# Substitutions in a two-helix minibinder for a t-SNARE coiled-coil homology domain

A proline in a loop near the target's C-terminus, flanked by a glutamate and a phenylalanine, marks one edge of an otherwise mostly helical site. The target is a t-SNARE coiled-coil homology domain-containing protein from Candidatus Falkowbacteria, and the binder has 69 residues.

Target sequence: MENTHPTIQDVLQAVNATTESTNKQFAQIQEQFNDVLQSVNTASELTQKQFDHVQEQFDHVQGQFDQMQGQITEINETMATKADLADLVTKDYLDNKLADLRGDLVVLTRKEDTKLKKLVDILTTKNLLSPEEKEVIFALEPFPKTRL

Starting binder: LEELRRMFETMKMRFQLLRGFTQARADAIEDSGDKSPEAQGNLRLLKAVAQIAADDIRMYQGFLDALNN

This is the structural model for those sequences.
């Protein structure tokens, strides 16, 4: 049987263990906070890169449209031949590319809406954003399909 | 095309509000002089969110500029 009363050294060990446990819990909380923030930043960077790609595609489509407008103007100034008409970008091709771009932009913007909601949730949970401020932000509805 | 413009304008306004609210709260913490670990962690979070919002505002403005040209 061990001694039934604690020594001064036993009390000091218990105090030190409690202090170390408290410090570890604080460090774990800090790490979790930093992990959440880094995850949000990573998602934001990926979404930004997707928007950059869409912007490049939009600029390319705009250049193709400008080129087609120039070809139409040249045809109007001269008699068009069958060979000249075969070289033109058709309206159907351009309309399909514009529809694809619009769809991609809607999808990417919905991902941005999800990011906004996560940021607002983080801030609201920490009481850094009031319920009234949250309502002001979300009163602005960007997606017409969800409007009644 | 007008649906895209309205979508981008609305998202830009949402992030403008978020940046304004987070900046105001960060300024309040700085003005209070609170140096506690919790206040400093909140300050870092607010500044990071404000920066994310500023980046998104610029992105949507770029798309709006492209649509208006």
């Amino acid at each position: 049987m061990e001694n039934t009363h604690p020594t001064i050294q036993d009390v000091l060990q218990a105090v030190n263990a409690t202090t170390e446990s408290t410090n570890k819990q604080f460090a774990q909380i800090q790490e979790q906070f930093n992990d959440v923030l880094q995850s949000v930043n990573t998602a934001s960077e990926l979404t930004q890169k997707q928007f950059d790609h869409v912007q490049e595609q939009f600029d390319h489509v705009q250049g193709q449209f400008d080129q087609m407008q120039g070809q139409i103007t040249e045809i109007n100034e001269t008699m068009a031949t069958k060979a000249d008409l075969a070289d033109l970008v058709t309206k159907d091709y351009l309309d399909n590319k514009l529809a694809d771009l619009r769809g991609d932009l809607v999808v990417l913007t919905r991902k941005e809406d999800t990011k906004l909601k996560k940021l607002v949730d983080i801030l609201t949970t920490k009481n850094l954003l009031s319920p009234e401020e949250k309502e002001v932000i979300f009163a602005l509805e960007p997606f017409p399909k969800t409007r009644l | 095309l007008e649906e895209l413009r309205r979508m981008f304008e609305t998202m830009k306004m949402r992030f403008q509000l978020l940046r304004g609210f987070t900046q105001a709260r960060a300024d309040a913490i700085e003005d209070s002089g609170d140096k506690s670990p919790e206040a400093q962690g909140n300050l870092r979070l607010l500044k990071a969110v404000a920066q994310i919002a500023a980046d998104d505002i610029r992105m949507y403005q770029g798309f709006l500029d492209a649509l208006n040209n």

None of these binders has been made or assayed; all structures and binding effects are predictions.

The binder's helix 1 lies along the target's C-terminal region, including that proline, P142. Helix 2 touches both this region and the target's long N-terminal helical stretch. Each variant is built on and compared with the reference, the best design so far.

## 1. F21Y and F63Y

The binder's F21, in helix 1, rests against target L129, E133, V136 and I137. Its F63, in helix 2, touches target F51, Q55 and L105. Under F21Y and F63Y, predicted affinity hardly moves, and the starting design remains the reference.

Y21 loses target V136, while Y63 loses L105 but hydrogen-bonds to the F51 backbone. The added hydroxyls appear to fit without a net benefit.

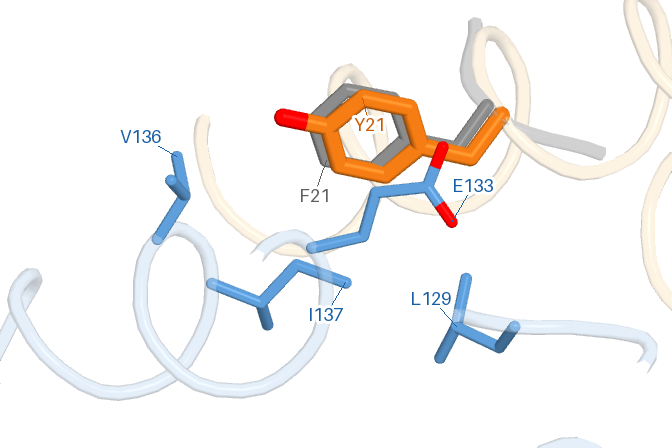
F21Y beside target L129, E133, V136 and I137, with the old side chain gray, the new one orange and target residues blue. Dashes in these pictures mark polar contacts in a single prediction; some don't hold up in repeat predictions, and the text doesn't count them.

## 2. R14F and F21N

In helix 1, R14 forms salt bridges with target D113 and E141 and hydrogen-bonds to the backbone of I137, F138 and L140. F21 covers the target patch around I137. With R14F and F21N in place, the binder is predicted to fall far below the reference, so neither is kept.

No reliable bound arrangement emerges. Phenylalanine cannot make arginine's polar bonds, and asparagine offers little nonpolar surface, so either substitution could be responsible.

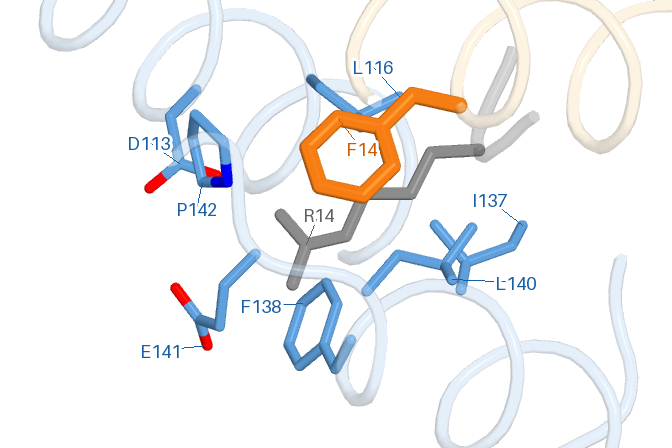
R14F with target D113, L116, I137, F138, L140, E141 and P142.

## 3. F63L

F63L replaces the helix 2 ring that meets target F51, Q55 and L105. With this variant, binding is expected to increase, and it becomes the reference.

L63 keeps target F51 and Q55, loses L105 and finds no new partner, so the contacts do not explain the gain. A side chain smaller than an aromatic ring may settle more easily here.

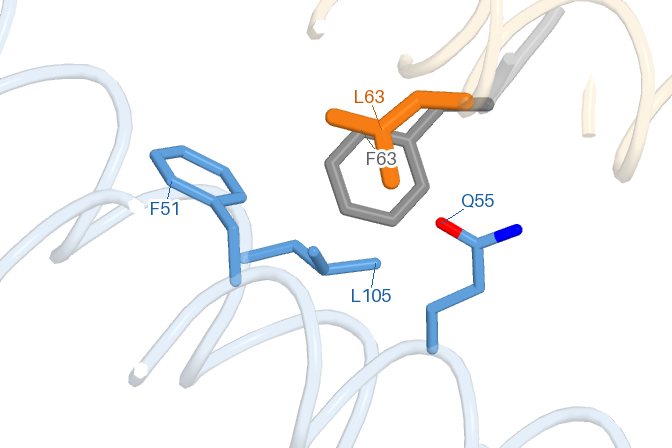
F63L with target F51, Q55 and L105.

## 4. E3P and R6K

E3 and R6, near the start of helix 1, have no persistent target partner in the reference. Under E3P and R6K, modelled affinity stays about the same, and neither is carried forward.

P3 and K6 also stay clear of the target, while binder L18 loses target L116 and binder L67 loses target F58. Proline is probably tolerated because a helix's first turn does not need its backbone NH for hydrogen bonding.

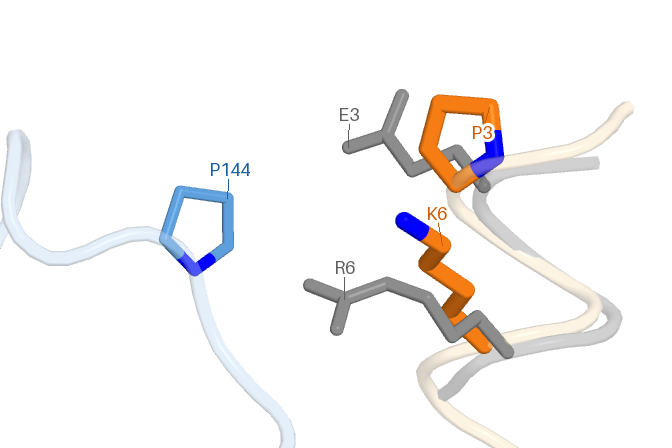
R6K and E3P with target P144.

## 5. F15W and Y60F

F15, in helix 1, lies against target K115 and L116, and Y60, in helix 2, touches target E112. With F15W and Y60F in place, the binder is predicted to outperform the reference. Both join F63L in the new reference.

W15 keeps the old contacts and reaches target L119, while F60 adds target T109. Binder L18 shifts from target L116 and L119 to V120. The larger indole may cover the nonpolar surface better, and losing the hydroxyl may let the ring at 60 sit closer, but their contributions cannot be separated.

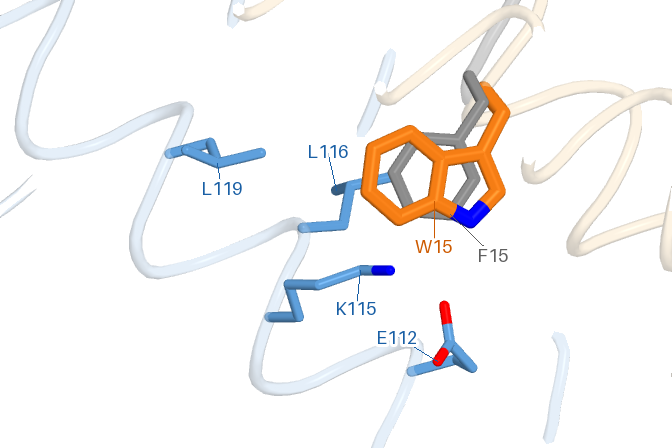
F15W with target E112, K115, L116 and L119.

## 6. L18W and F21Q

L18 touches target V120 and I137, and F21, a turn further along helix 1, shares I137 and also meets L129, E133 and V136. Once L18W and F21Q are introduced, expected binding drops sharply, and the reference stands.

The model finds no dependable placement for the binder. Tryptophan may crowd position 18, or glutamine may cover the nonpolar patch poorly. Both steep drops so far include a polar amide at 21, though each has a second substitution.

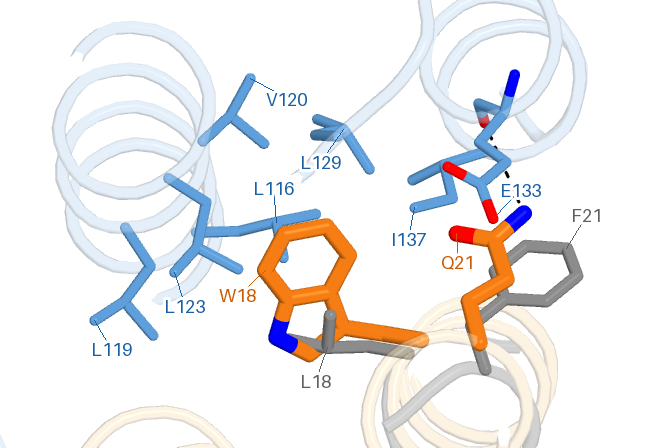
L18W and F21Q with target L116, L119, V120, L123, L129, E133 and I137.

## 7. R14M and A66E

R14 pairs with target D113 and E141 and bonds to the nearby backbone, but also sits close to the positive K117. A66, late in helix 2, grazes target Q55. Under R14M and A66E, predicted affinity is essentially unchanged, and neither is retained.

M14 gives up the polar bonds and nestles against target L116, I137, L140 and P142. E66 hydrogen-bonds to target Q55 but approaches the like-charged D59. Flexible nonpolar packing may make up for arginine's bonds, which suggests that their loss alone does not account for variant 2.

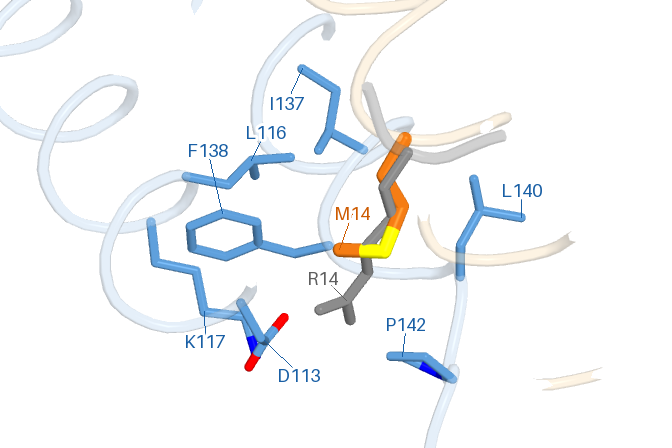
R14M with target D113, L116, K117, I137, F138, L140 and P142.

## 8. F21Y

This variant changes only the helix 1 ring that covers target L129, E133, V136 and I137. With F21Y in place, the binder roughly matches the reference in predicted binding, and F21 stays.

As in variant 1, tyrosine loses target V136 and keeps the rest. The ring seems to supply the useful packing, with little added by the hydroxyl.

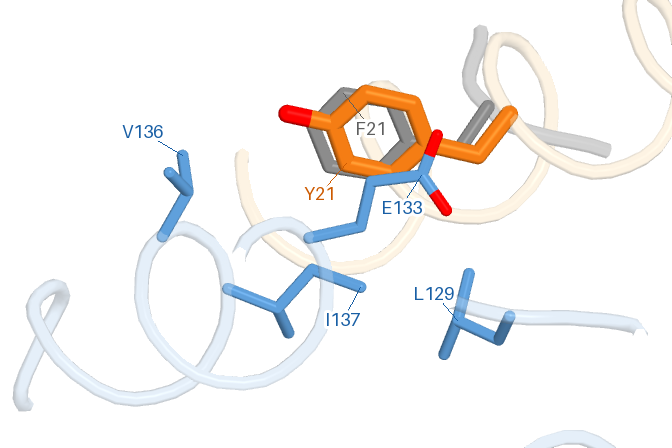
F21Y with target L129, E133, V136 and I137.

## 9. E3D and D56R

In the current reference, binder E3 forms a salt bridge with target R102. D56, in helix 2, pairs with target K115 while lying near the acidic E112. Once E3D and D56R are made, binding is expected to stay level, so the reference is unchanged.

D3 preserves the bridge. R56 pairs with target E112 and hydrogen-bonds to S44, while binder W15 loses target K115 and binder I52 loses target L119. With both charges on the target here, the reversal probably just trades partners.

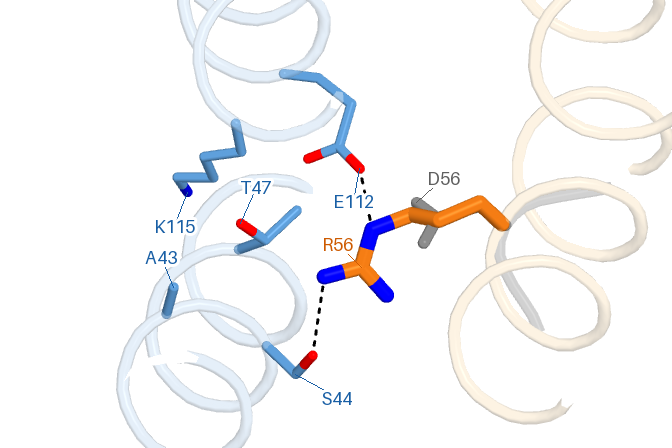
D56R with target A43, S44, T47, E112 and K115.

## 10. W15E

W15 spreads from helix 1 across target K115, L116 and L119. Under W15E, predicted affinity falls steeply, and tryptophan is kept.

E15 retains only its packing against target L116 and sits near the negative E112, while binder L18 loses target V120. Lost nonpolar coverage and charge repulsion probably both contribute. This single substitution shows that position 15 matters, without establishing how much tryptophan adds over phenylalanine.

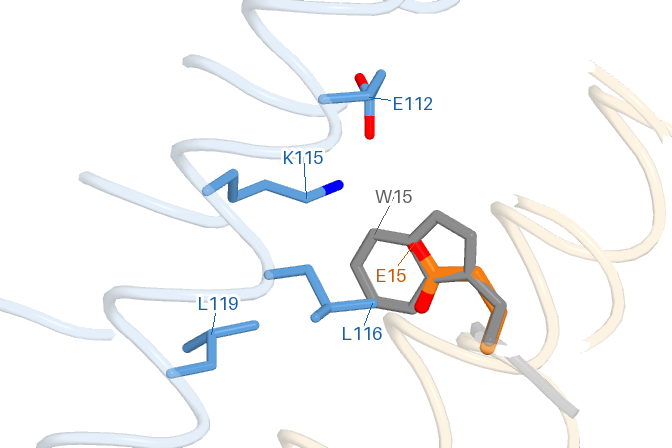
W15E with target E112, K115, L116 and L119.

## 11. D55T

The binder's D55, in helix 2, only brushes target Q48. With D55T in place, modelled binding is on a par with the reference, which is retained.

T55 has no lasting target contact. The position appears too peripheral for its charge to matter much.

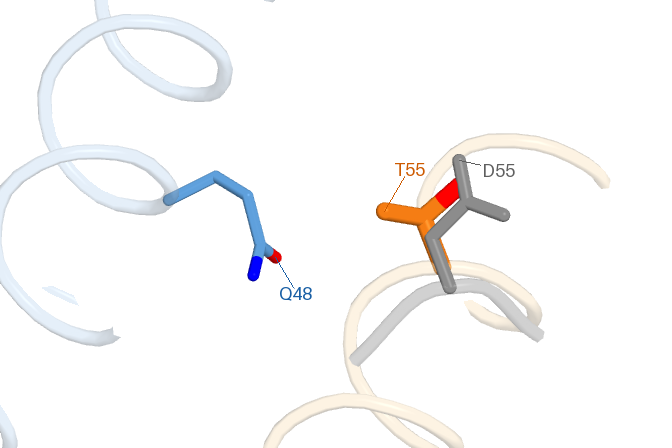
D55T with target Q48.

## 12. L63Q

In the reference, L63 of helix 2 rests on target F51. For the L63Q variant, binding is expected to remain about level, and leucine stays.

Q63 still touches target F51, which binder F8 now reaches too. Since glutamine serves about as well as leucine, the gain in variant 3 may owe more to removing the ring than to leucine's hydrophobicity.

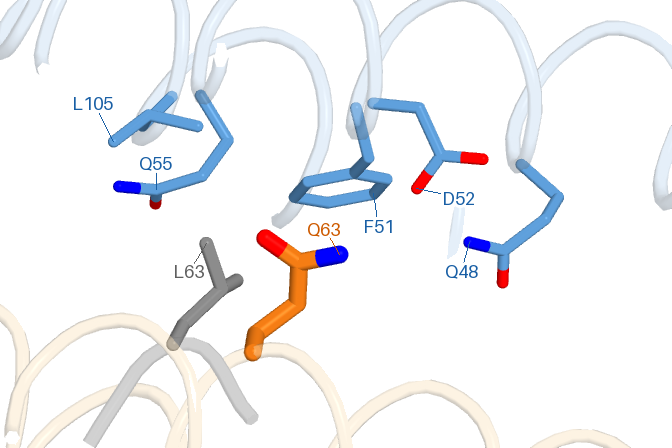
L63Q with target Q48, F51, D52, Q55 and L105.

## 13. A66E

A66, which just reaches target Q55 from helix 2, is now substituted alone. Under A66E, computed affinity barely shifts, and the substitution is set aside.

E66 lies against target Q55 and near D59, where repulsion may offset the added contact. Binder R6 gains hydrogen bonds to the backbone of target E141 and P142, with no evident benefit. The result makes it less likely that A66E masked a large cost of R14M in variant 7.

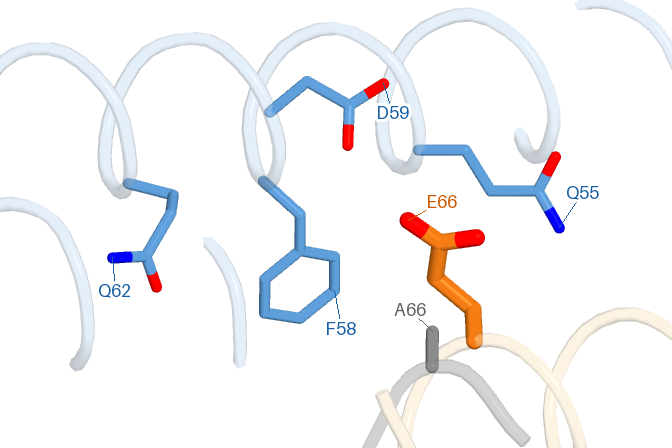
A66E with target Q55, F58, D59 and Q62.

## 14. M7F

M7, in helix 1, fits among target V106, T109, P142 and F143, bridging a helix and the C-terminal loop. With M7F in place, the binder is predicted to underperform the reference by a wide margin, so methionine stays.

F7 keeps the loop contacts but loses target V106 and T109. Binder L4 also loses target R102, and binder R14 loses its bond to the target F138 backbone, although some contacts form elsewhere. The rigid ring likely cannot enter the space that methionine bends into, and so displaces helix 1.

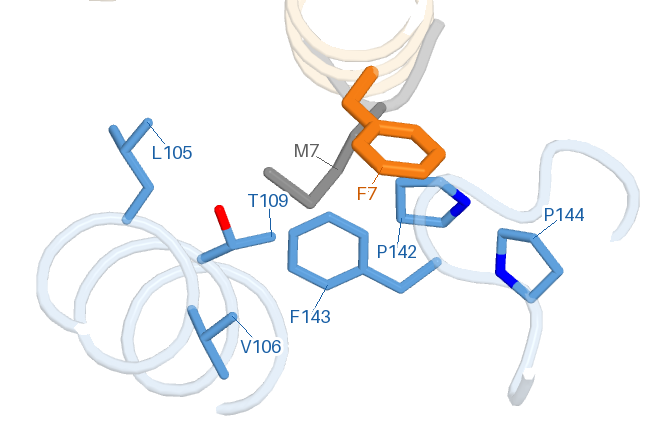
M7F with target L105, V106, T109, P142, F143 and P144.

## 15. A48V

The binder's A48, in helix 2, touches target L37. Once A48V is introduced, expected binding holds steady, and the reference keeps alanine.

V48 meets the same leucine and nothing else. There seems to be room for the extra methyl groups but little for them to gain.

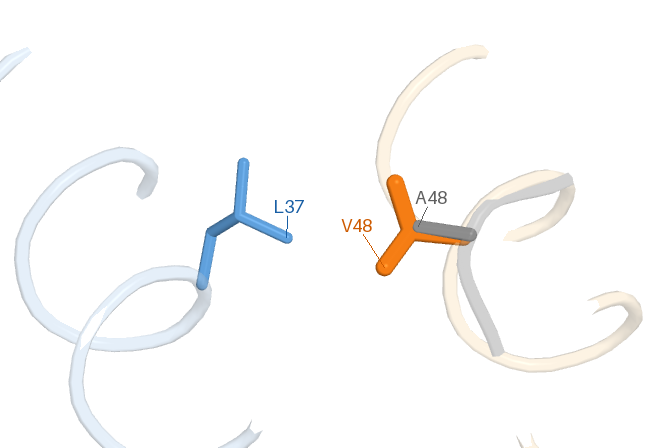
A48V with target L37.

## 16. F8Q and A66Y

F8, in helix 1, leans on target L105, and A66, in helix 2, skims target Q55. Under F8Q and A66Y, predicted affinity shows no clear movement, and neither is adopted.

Q8 hydrogen-bonds to target T109, which binder F60 no longer touches. Y66 lies along target Q55, F58 and D59, hydrogen-bonding to the last. Both positions may be permissive, or a gain at one may cancel a loss at the other.

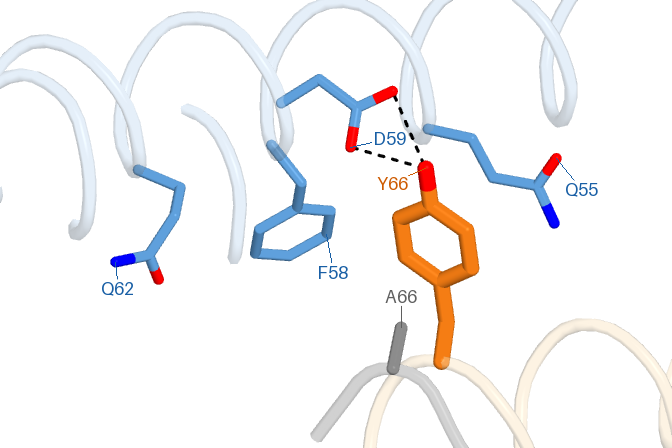
A66Y with target Q55, F58, D59 and Q62.

## 17. L45F and L46F

In helix 2, L45 meets target L123 and K126, and L46 meets target L128. With L45F and L46F in place, the binder is predicted to underperform the reference, and both leucines stay.

The rings touch more of the target: F45 reaches F33, L37, I122, L123 and L128, and F46 adds L123. However, binder N42 loses its hydrogen bond to target K126, binder V49 loses target L123, and binder F21 loses target V136. The combined bulk probably pushes neighboring residues out of position, though neither ring can be singled out.

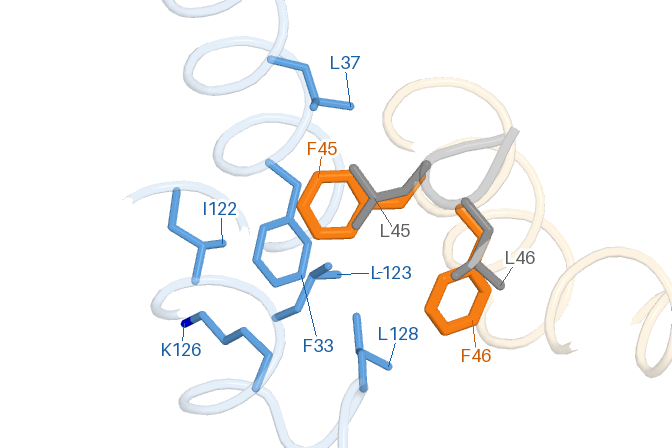
L45F and L46F with target F33, L37, I122, L123, K126 and L128.

## 18. R25Q

R25, late in helix 1, lies against target L128 in the reference. For the R25Q variant, binding is expected to stay about the same, and arginine is retained.

Q25 makes only a glancing contact with target L128, suggesting that this edge contributes little.

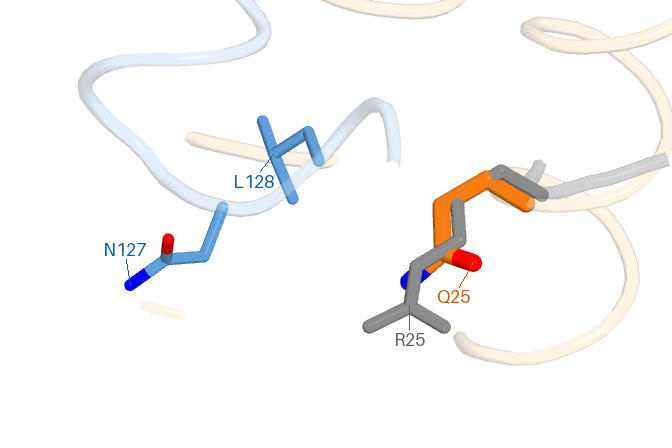
R25Q with target N127 and L128.

## The final design and what the predictions favor

The best design is variant 5, carrying F15W, Y60F and F63L. It is predicted to bind far better than the starting design, with a confidently modelled interface.

Final binder: LEELRRMFETMKMRWQLLRGFTQARADAIEDSGDKSPEAQGNLRLLKAVAQIAADDIRMFQGLLDALNN

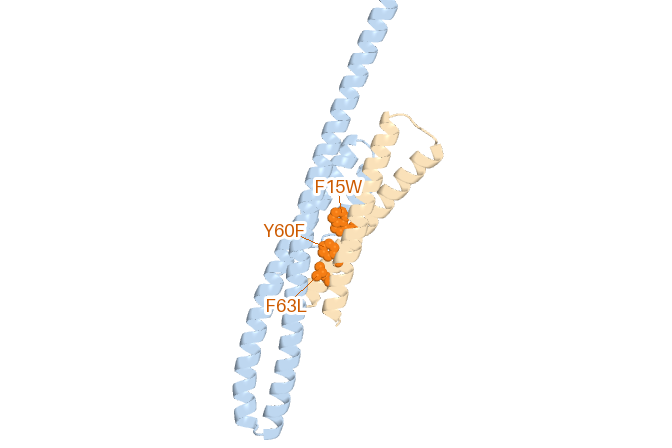
The final complex, with the target pale blue, the binder pale orange and side chains that differ from the start as orange spheres.

The predictions favor a well-fitted, largely nonpolar face on helix 1. The clearest preferences are flexible methionine at binder position 7, between target V106, T109 and the P142 loop, and a large aromatic at 15, over target K115, L116 and L119. Paired substitutions also support leucine at 18 and an aromatic ring at 21, around target I137. Position 14 accepts arginine, which bonds to target D113, E141 and the backbone, or methionine, which relies on packing.

On helix 2, the predictions favor leucines at 45 and 46 beside target L123 and L128, and leucine or glutamine over a ring at 63, against target F51. Phenylalanine at 60 belongs to the best design, though its own contribution is unresolved. Binder positions 3, 6, 25, 48, 55, 56 and 66 appear tolerant of the substitutions tried.

The modelled results argue against a ring at binder position 7, an acid at 15 near target E112, and paired rings at 45 and 46. They also disfavor an amide at 21 combined with a bulky aromatic at 14 or 18. Extra contacts offer little predicted benefit when the side chain making them unsettles its neighbors.